# Reading an antibody interface, substitution by substitution

The surface in question is mostly β-strand, with adjoining loops and a short stretch of helix. It belongs to a bacterial protein, the hypervirulence associated protein TUDOR domain-containing protein, and the binder is an antibody Fv.

Target: MNQYVEWNYGGGTAKGQIKESYKEKVTKTIKGNDVTRNASDDEPAYYIEQEDGDHVLKSESELKDA

Starting antibody: VH: QVQLVQSGAEVKKPGSSVKVSCKASGGTFKRYYISWVRQAPGQGLEWMGGINPLRGKINYAQKFQGRVTITADESTSTAYMELSSLRSEDTAVYYCARWAKDIDGEIFWGQGTLVTVSS VL: DIQMTQSPSSLSASVGDRVTITCRASQSDYTSVNWYQQKPGKAPKLLIYATSNLKSGVPSRFSGSGSGTDFTLTISSLQPEDFATYYCQQAFGATETFGQGTKVEIK

In silico complex, binder last:
């Protein structure tokens, strides 16, 4: 899982660059909201930065290869 | 304080059209995907379509293809859903919902618009 | 179109009971399922996002699990305020699909 990934938000798509990875439960505060992923070795979670500087937290299965 | 405010209730005759508006406040309008979902009395939720304002890409549920038109006006931060050739089974509450691209769980629903189709 | 089949369509349970609601997708390539609670006259409220993640402010008695085509919402100890209809949802590519709903009645 290297550089750029895409994900859906409703019927829309967004993309960003992976900055951190996790293999256990992780919570990040994003724009005042706690966002959690129940990560594991089989389902890692990624902290991703978009071009505008916004961040998301996504599990591997929610992402498409770039 | 994100809000979606929809236009008011309407009573329509069969064969006519209705256009429901959904005005968004808070956040950048182009960064949000807008979905339209309806619910007939006593029934479940039914997705009709949605729009990505940034690219103008529009997706419709197959059931409504040809009868529904979804548009957006960036200058007023307003999305529209127009349903044509109305029939009695189109009587429902119509919701708009806004999805954020950067925060899961950040989905905001409009208050709903009751459209009643009767002769 | 993608179908989401919920089971059961309704149930009655007592306060304190464990309640389980299932949702099955017609295709195995779904990546996430959301769960909503809806009370009469109100818009749906998100409970669980991306299959297993609890939305902030939602009581911890709610949990989600699943993979592939089979997904589950569990209420570990039913409370009086949990009387509502519950929906699963899949957003797949350019479309979205809701399950038909499960009405939970407190008895």
């Amino acid at each position: 899982m290297n550089q750029y990934v895409e994900w859906n938000y409703g019927g829309g798509t967004a993309k960003g660059q992976i900055k951190e990875s996790y293999k256990e439960k992780v919570t990040k505060t994003i724009k005042g909201n706690d966002v959690t992923r129940n990560a594991s070795d089989d389902e890692p979670a990624y902290y991703i930065e978009q071009e505008d500087g916004d961040h998301v937290l996504k599990s591997e299965s929610e992402l498409k290869d770039a | 304080q994100v809000q979606l405010v929809q236009s008011g209730a309407e009573v329509k005759k069969p064969g006519s059209s209705v256009k429901v508006s959904c005005k968004a406040s808070g956040g950048t309008f182009k960064r949000y995907y807008i979905s339209w979902v309806r619910q007939a009395p006593g029934q479940g939720l039914e997705w009709m379509g949605g729009i990505n304002p940034l690219r103008g890409k529009i997706n419709y549920a197959q059931k409504f293809q040809g009868r529904v038109t979804i548009t957006a006006d960036e200058s007023t931060s307003t999305a529209y859903m127009e349903l044509s050739s109305l029939r009695s089974e189109d009587t429902a509450v119509y919701y708009c919902a806004r999805w954020a691209k950067d925060i899961d769980g950040e989905i905001f629903w409009g208050q709903g618009t009751l459209v009643t189709v009767s002769s | 179109d993608i179908q989401m089949t919920q089971s059961p369509s309704s149930l009655s349970a007592s306060v304190g009971d464990r309640v389980t609601i299932t949702c099955r997708a017609s295709q195995s390539d779904y990546t996430s399922v959301n769960w909503y609670q809806q009370k009469p006259g109100k818009a749906p409220k998100l409970l669980i996002y991306a299959t297993s993640n609890l939305k902030s402010g939602v009581p911890s008695r709610f949990s989600g699990s699943g993979s592939g085509t089979d997904f589950t919402l569990t209420i570990s100890s039913l409370q009086p305020e949990d009387f509502a209809t519950y929906y699963c949802q899949q957003a797949f590519g350019a479309t979205e699909t809701f399950g038909q709903g499960t009405k939970v009645e407190i008895k």

Structures and outcomes here are all computed, with a prediction model's score standing in for an assay. Numbering runs sequentially along each chain. Each variant is compared with the working design, the best so far.

## Variant 1

Q: What do heavy-chain W99Q and D102M do in CDR-H3?

A: They are predicted to diminish binding. An aromatic ring and a negative charge go together, but neither the start nor the variant is placed reliably, so contacts cannot explain the result.

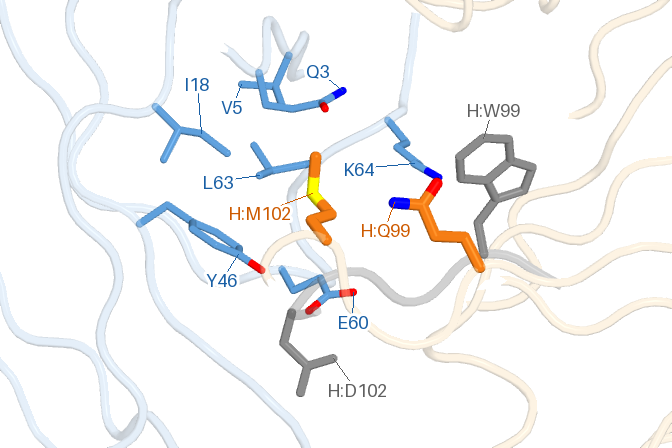
Heavy-chain D102M and W99Q near target Y46, E60 and K64, the old binder overlaid on the new pose, with old side chains gray, new ones orange and target residues blue. In every panel, a dashed line is a polar contact in that particular model; only those that persist from model to model count as bonds in the text.

## Variant 2

Q: How do heavy-chain W99M and I103K fare with light-chain N53Y?

A: This variant is inferior by the score. CDR-H3 loses a ring and gains a positive charge, while CDR-L2 gains bulk. Placement stays uncertain, and no single substitution can be blamed.

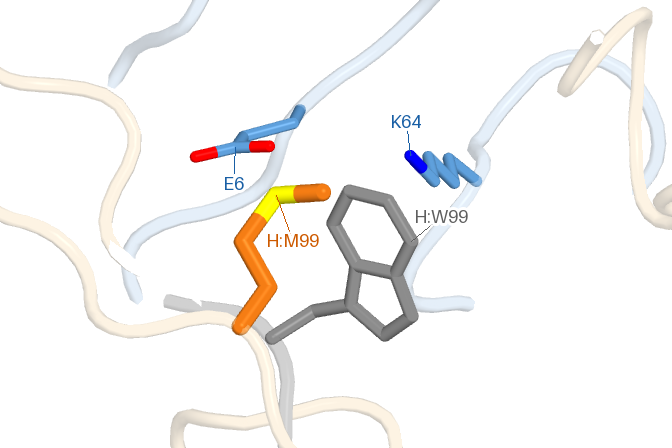
Heavy-chain W99M with target E6 and K64, the old binder overlaid on the new pose.

## Variant 3

Q: What about heavy-chain D102W alone?

A: The antibody is less likely to bind, by the model. A large ring replaces a small acid, with no dependable pose to show why that hurts.

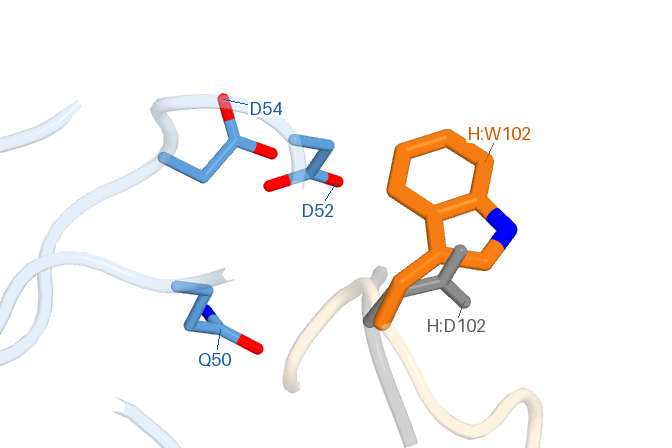
Heavy-chain D102W with target Q50, D52 and D54, the old binder overlaid on the new pose.

## Variant 4

Q: What follows from light-chain A94S in CDR-L3?

A: The score is essentially unchanged. The added hydroxyl leaves the pose unresolved, and alanine stays.

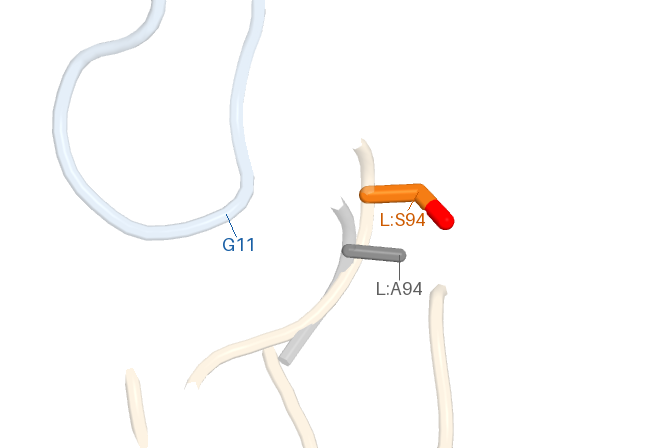
Light-chain A94S with target G11.

## Variant 5

Q: How does heavy-chain K101L fare in CDR-H3?

A: It is predicted to diminish binding. Lysine's charge or reach may matter, though the model offers no trustworthy contacts.

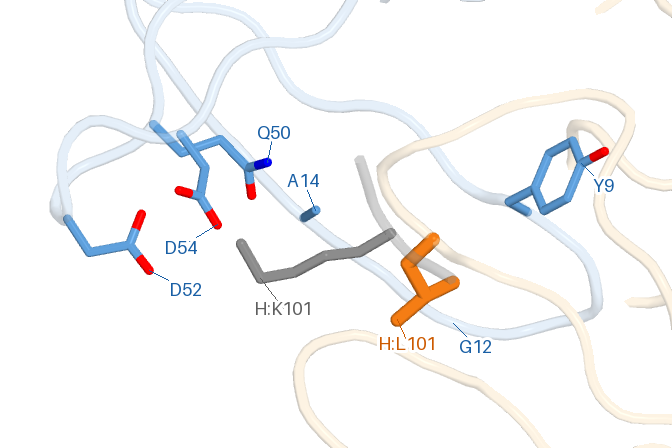
Heavy-chain K101L with target Y9, A14, Q50 and D52.

## Variant 6

Q: What happens when heavy-chain D102L joins light-chain S52D?

A: By the score, the pair is inferior. An acid leaves CDR-H3 and another enters CDR-L2, and the docking remains too uncertain to interpret.

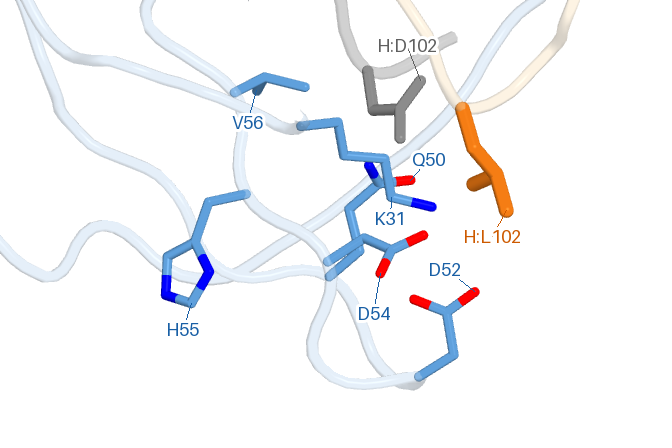
Heavy-chain D102L with target K31, Q50 and D54.

## Variant 7

Q: And heavy-chain D102N?

A: Binding is less likely, by the model. Asparagine keeps aspartate's approximate shape, which suggests that the charge matters, although the pose is still unsettled. The start remains the working design.

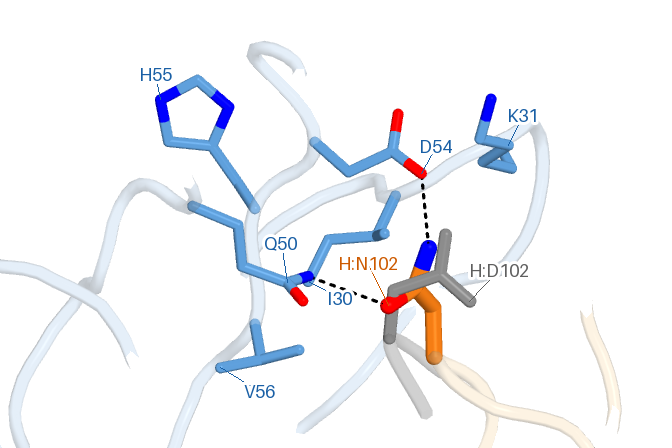
Heavy-chain D102N with target K31, Q50 and D54.

## Variant 8

Q: What comes of heavy-chain R31K with light-chain T31K and S52D?

A: Together they are predicted to boost binding, and a confident pose emerges. Heavy-chain K31, in CDR-H1, forms a salt bridge with target D54, despite lying near the positive target K31. Light-chain K31, in CDR-L1, rests against target S61, and light-chain D52 grazes target N38. The credit cannot be divided, and all three enter the working design.

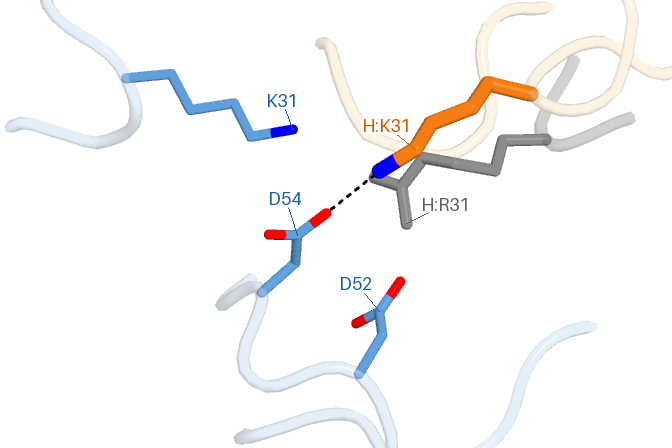
Heavy-chain R31K with target K31, D52 and D54.

## Variant 9

Q: What does the framework substitution light-chain Y49L do?

A: It is superior by the score and is kept. Both side chains only brush target R37, and the gains lie elsewhere. The heavy-chain K101 backbone hydrogen-bonds to target Q50, heavy-chain D104 meets target K58, and light-chain N53 hydrogen-bonds to the backbone of target N38. The smaller leucine may let the neighboring loops settle.

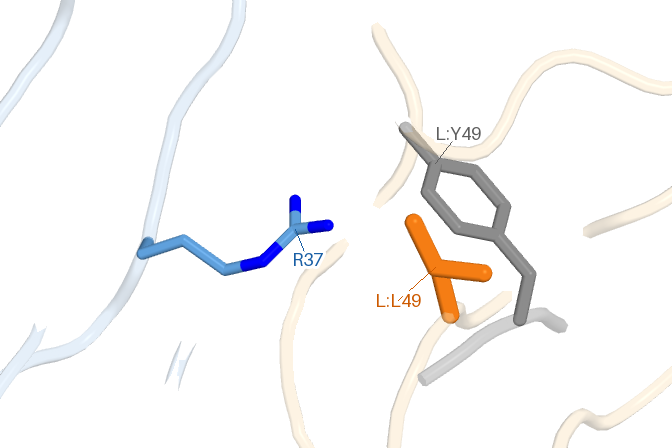
Light-chain Y49L with target R37.

## Variant 10

Q: How do heavy-chain N52V, A100L and D102R fare together?

A: The variant is far less likely to bind, by the model, and confidence in the pose vanishes. Previously, heavy-chain N52 in CDR-H2 hydrogen-bonded to target Y9, heavy-chain A100 grazed that tyrosine, and heavy-chain D102 formed a salt bridge with target K31. Valine's side chain cannot hydrogen-bond, leucine may crowd the site, and arginine reverses the charge. Any could contribute.

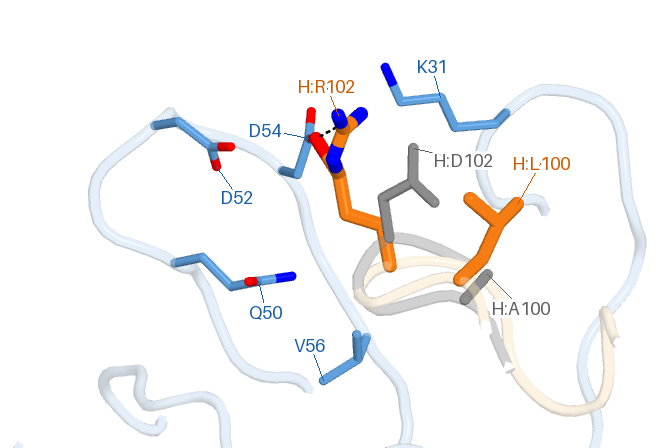
Heavy-chain D102R and A100L with target K31, Q50 and D54.

## Variant 11

Q: What does heavy-chain D102L do by itself?

A: It is predicted to diminish binding sharply, and reliable placement is lost. Leucine cannot pair with target K31. That salt bridge apparently outweighs the aspartate's closeness to the negative target D54.

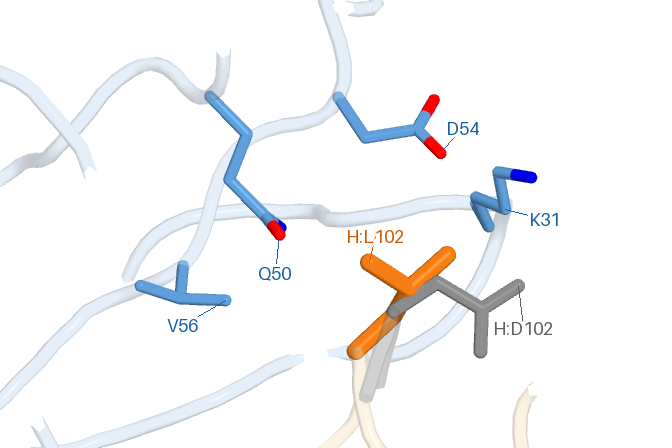
Heavy-chain D102L with target K31, Q50, D54 and V56.

## Variant 12

Q: What about heavy-chain G105Q with light-chain S32Y?

A: The score rates this pair superior, and both carry forward. In CDR-H3, glycine skimmed only target K58, whereas glutamine also reaches lightly to target N8 and E62. In CDR-L1, serine grazed target S61, while tyrosine lies against target E62. Heavy-chain Y33 loses contact with target G12, but heavy-chain D104 is no longer near the like-charged target E62. Wider coverage or reduced repulsion may explain the gain.

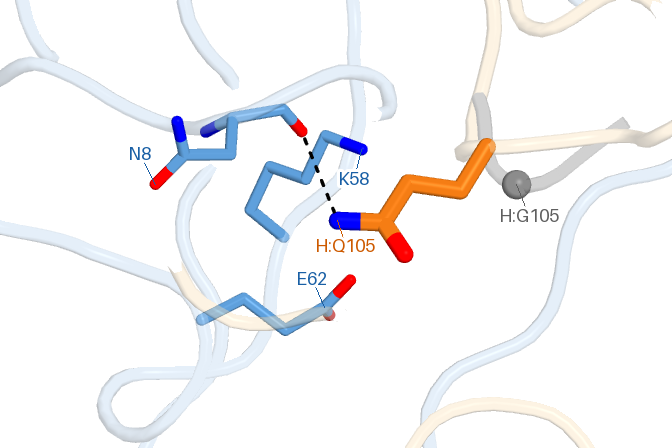
Heavy-chain G105Q with target N8, K58 and E62.

## Variant 13

Q: What follows from heavy-chain Y33R and W99Y?

A: By the model, binding is far less likely, and the pose becomes unreliable. Heavy-chain Y33 in CDR-H1 covered target Y9, G10 and G11, while heavy-chain W99 covered target Y9 and G10. Glycines expose backbone that broad rings can lie against, so a flexible arginine and a smaller ring plausibly fit poorly.

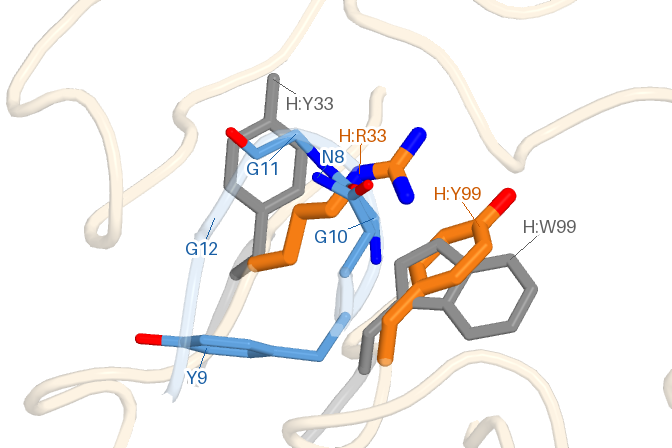
Heavy-chain Y33R and W99Y with target Y9, G10 and G11, the variant overlaid on the earlier pose.

## Variant 14

Q: How do light-chain L49Y and F92S fare?

A: They are far inferior by the score. The restored tyrosine hydrogen-bonds to the backbone of target T36, where leucine just skimmed target R37. Serine, in CDR-L3, gives up phenylalanine's packing against target E62 and K64.

The heavy chain's contacts also shift. Its Y33 regains target G12, and its K101 gains a salt bridge to target D52 while switching its backbone hydrogen bond from target Q50 to W7. Its N52 loses the bond to target Y9, and its D102 stops pressing against target D54. New bonds need not make up for lost ones.

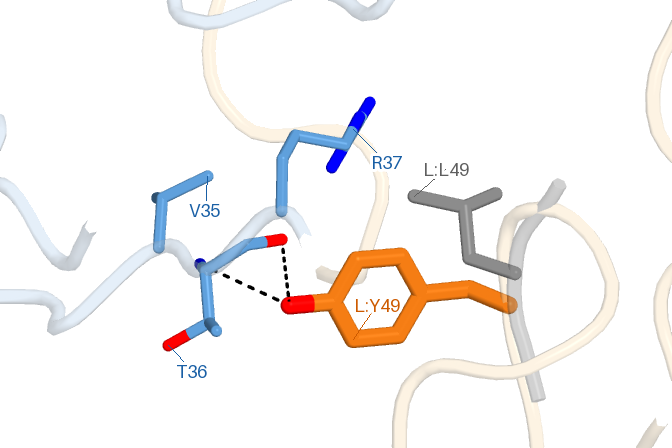
Light-chain L49Y with target V35, T36 and R37.

## Variant 15

Q: What comes of heavy-chain Y32L, Y33W and D102H?

A: The trio is predicted to diminish binding greatly. In CDR-H1, leucine still grazes target Y9, and tryptophan still covers target Y9, G10 and G11. Histidine keeps contact with target D54 but loses the salt bridge to target K31. That loss is the likeliest cause, given variant 11, even though like charges no longer meet at heavy-chain positions 31 and 102.

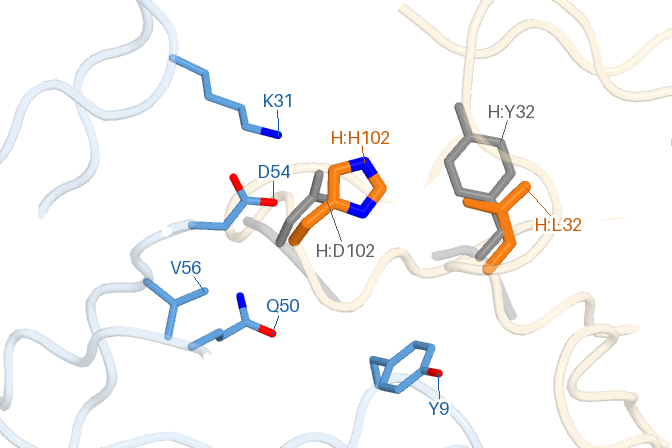
Heavy-chain D102H and Y32L with target Y9, K31 and D54.

## Variant 16

Q: What does light-chain Y32N do?

A: It makes the antibody more likely to bind, by the model, and is kept. Tyrosine's packing against target E62 gives way to a hydrogen bond with target S61. A compact amide seems to suit this polar helix better than a ring.

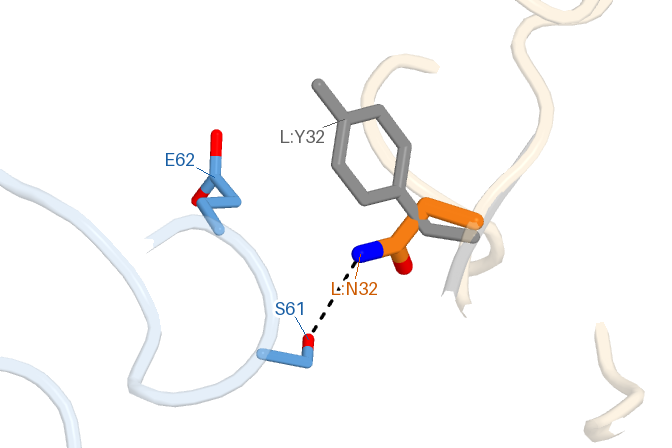
Light-chain Y32N with target S61 and E62.

## What the target wants

Variant 16 is the best design overall, far superior to the start by the score and with a confidently predicted interface. It carries heavy-chain R31K and G105Q and light-chain T31K, S32N, Y49L and S52D.

Final antibody: VH: QVQLVQSGAEVKKPGSSVKVSCKASGGTFKKYYISWVRQAPGQGLEWMGGINPLRGKINYAQKFQGRVTITADESTSTAYMELSSLRSEDTAVYYCARWAKDIDQEIFWGQGTLVTVSS VL: DIQMTQSPSSLSASVGDRVTITCRASQSDYKNVNWYQQKPGKAPKLLILATDNLKSGVPSRFSGSGSGTDFTLTISSLQPEDFATYYCQQAFGATETFGQGTKVEIK

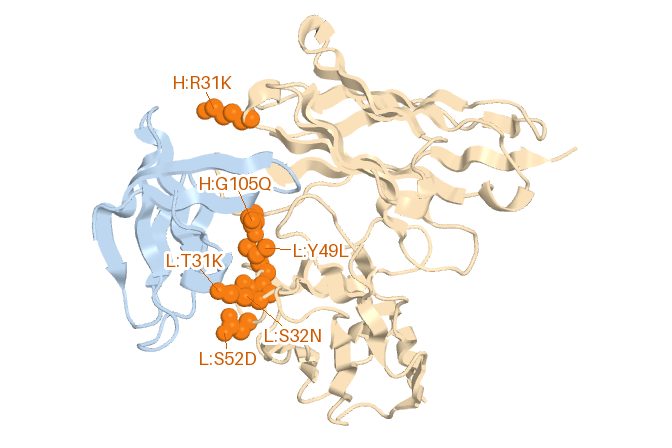
The final complex, with the target pale blue, the binder pale orange and side chains that differ from the start as orange spheres.

On the heavy chain, the predictions favor aromatic Y33 and W99 over the target's Y9–G11 stretch, with N52 hydrogen-bonding to target Y9. They also favor complementary charges: heavy-chain D102 pairs with target K31, and heavy-chain K31 with target D52 and D54. Heavy-chain K101 lies along target Y9 and A14, and heavy-chain Q105 bonds to the backbone of target N8.

On the light chain, they favor a small amide at 32 and lysine at 31 beside target S61, polar D52 and N53 at target N38, and leucine over tyrosine at 49.

Above all, the predictions argue against replacing heavy-chain D102, since every variant that does so is inferior. Removing the rings at heavy-chain 33 and 99 or light-chain 92 also looks risky, though those positions change only in combination with others.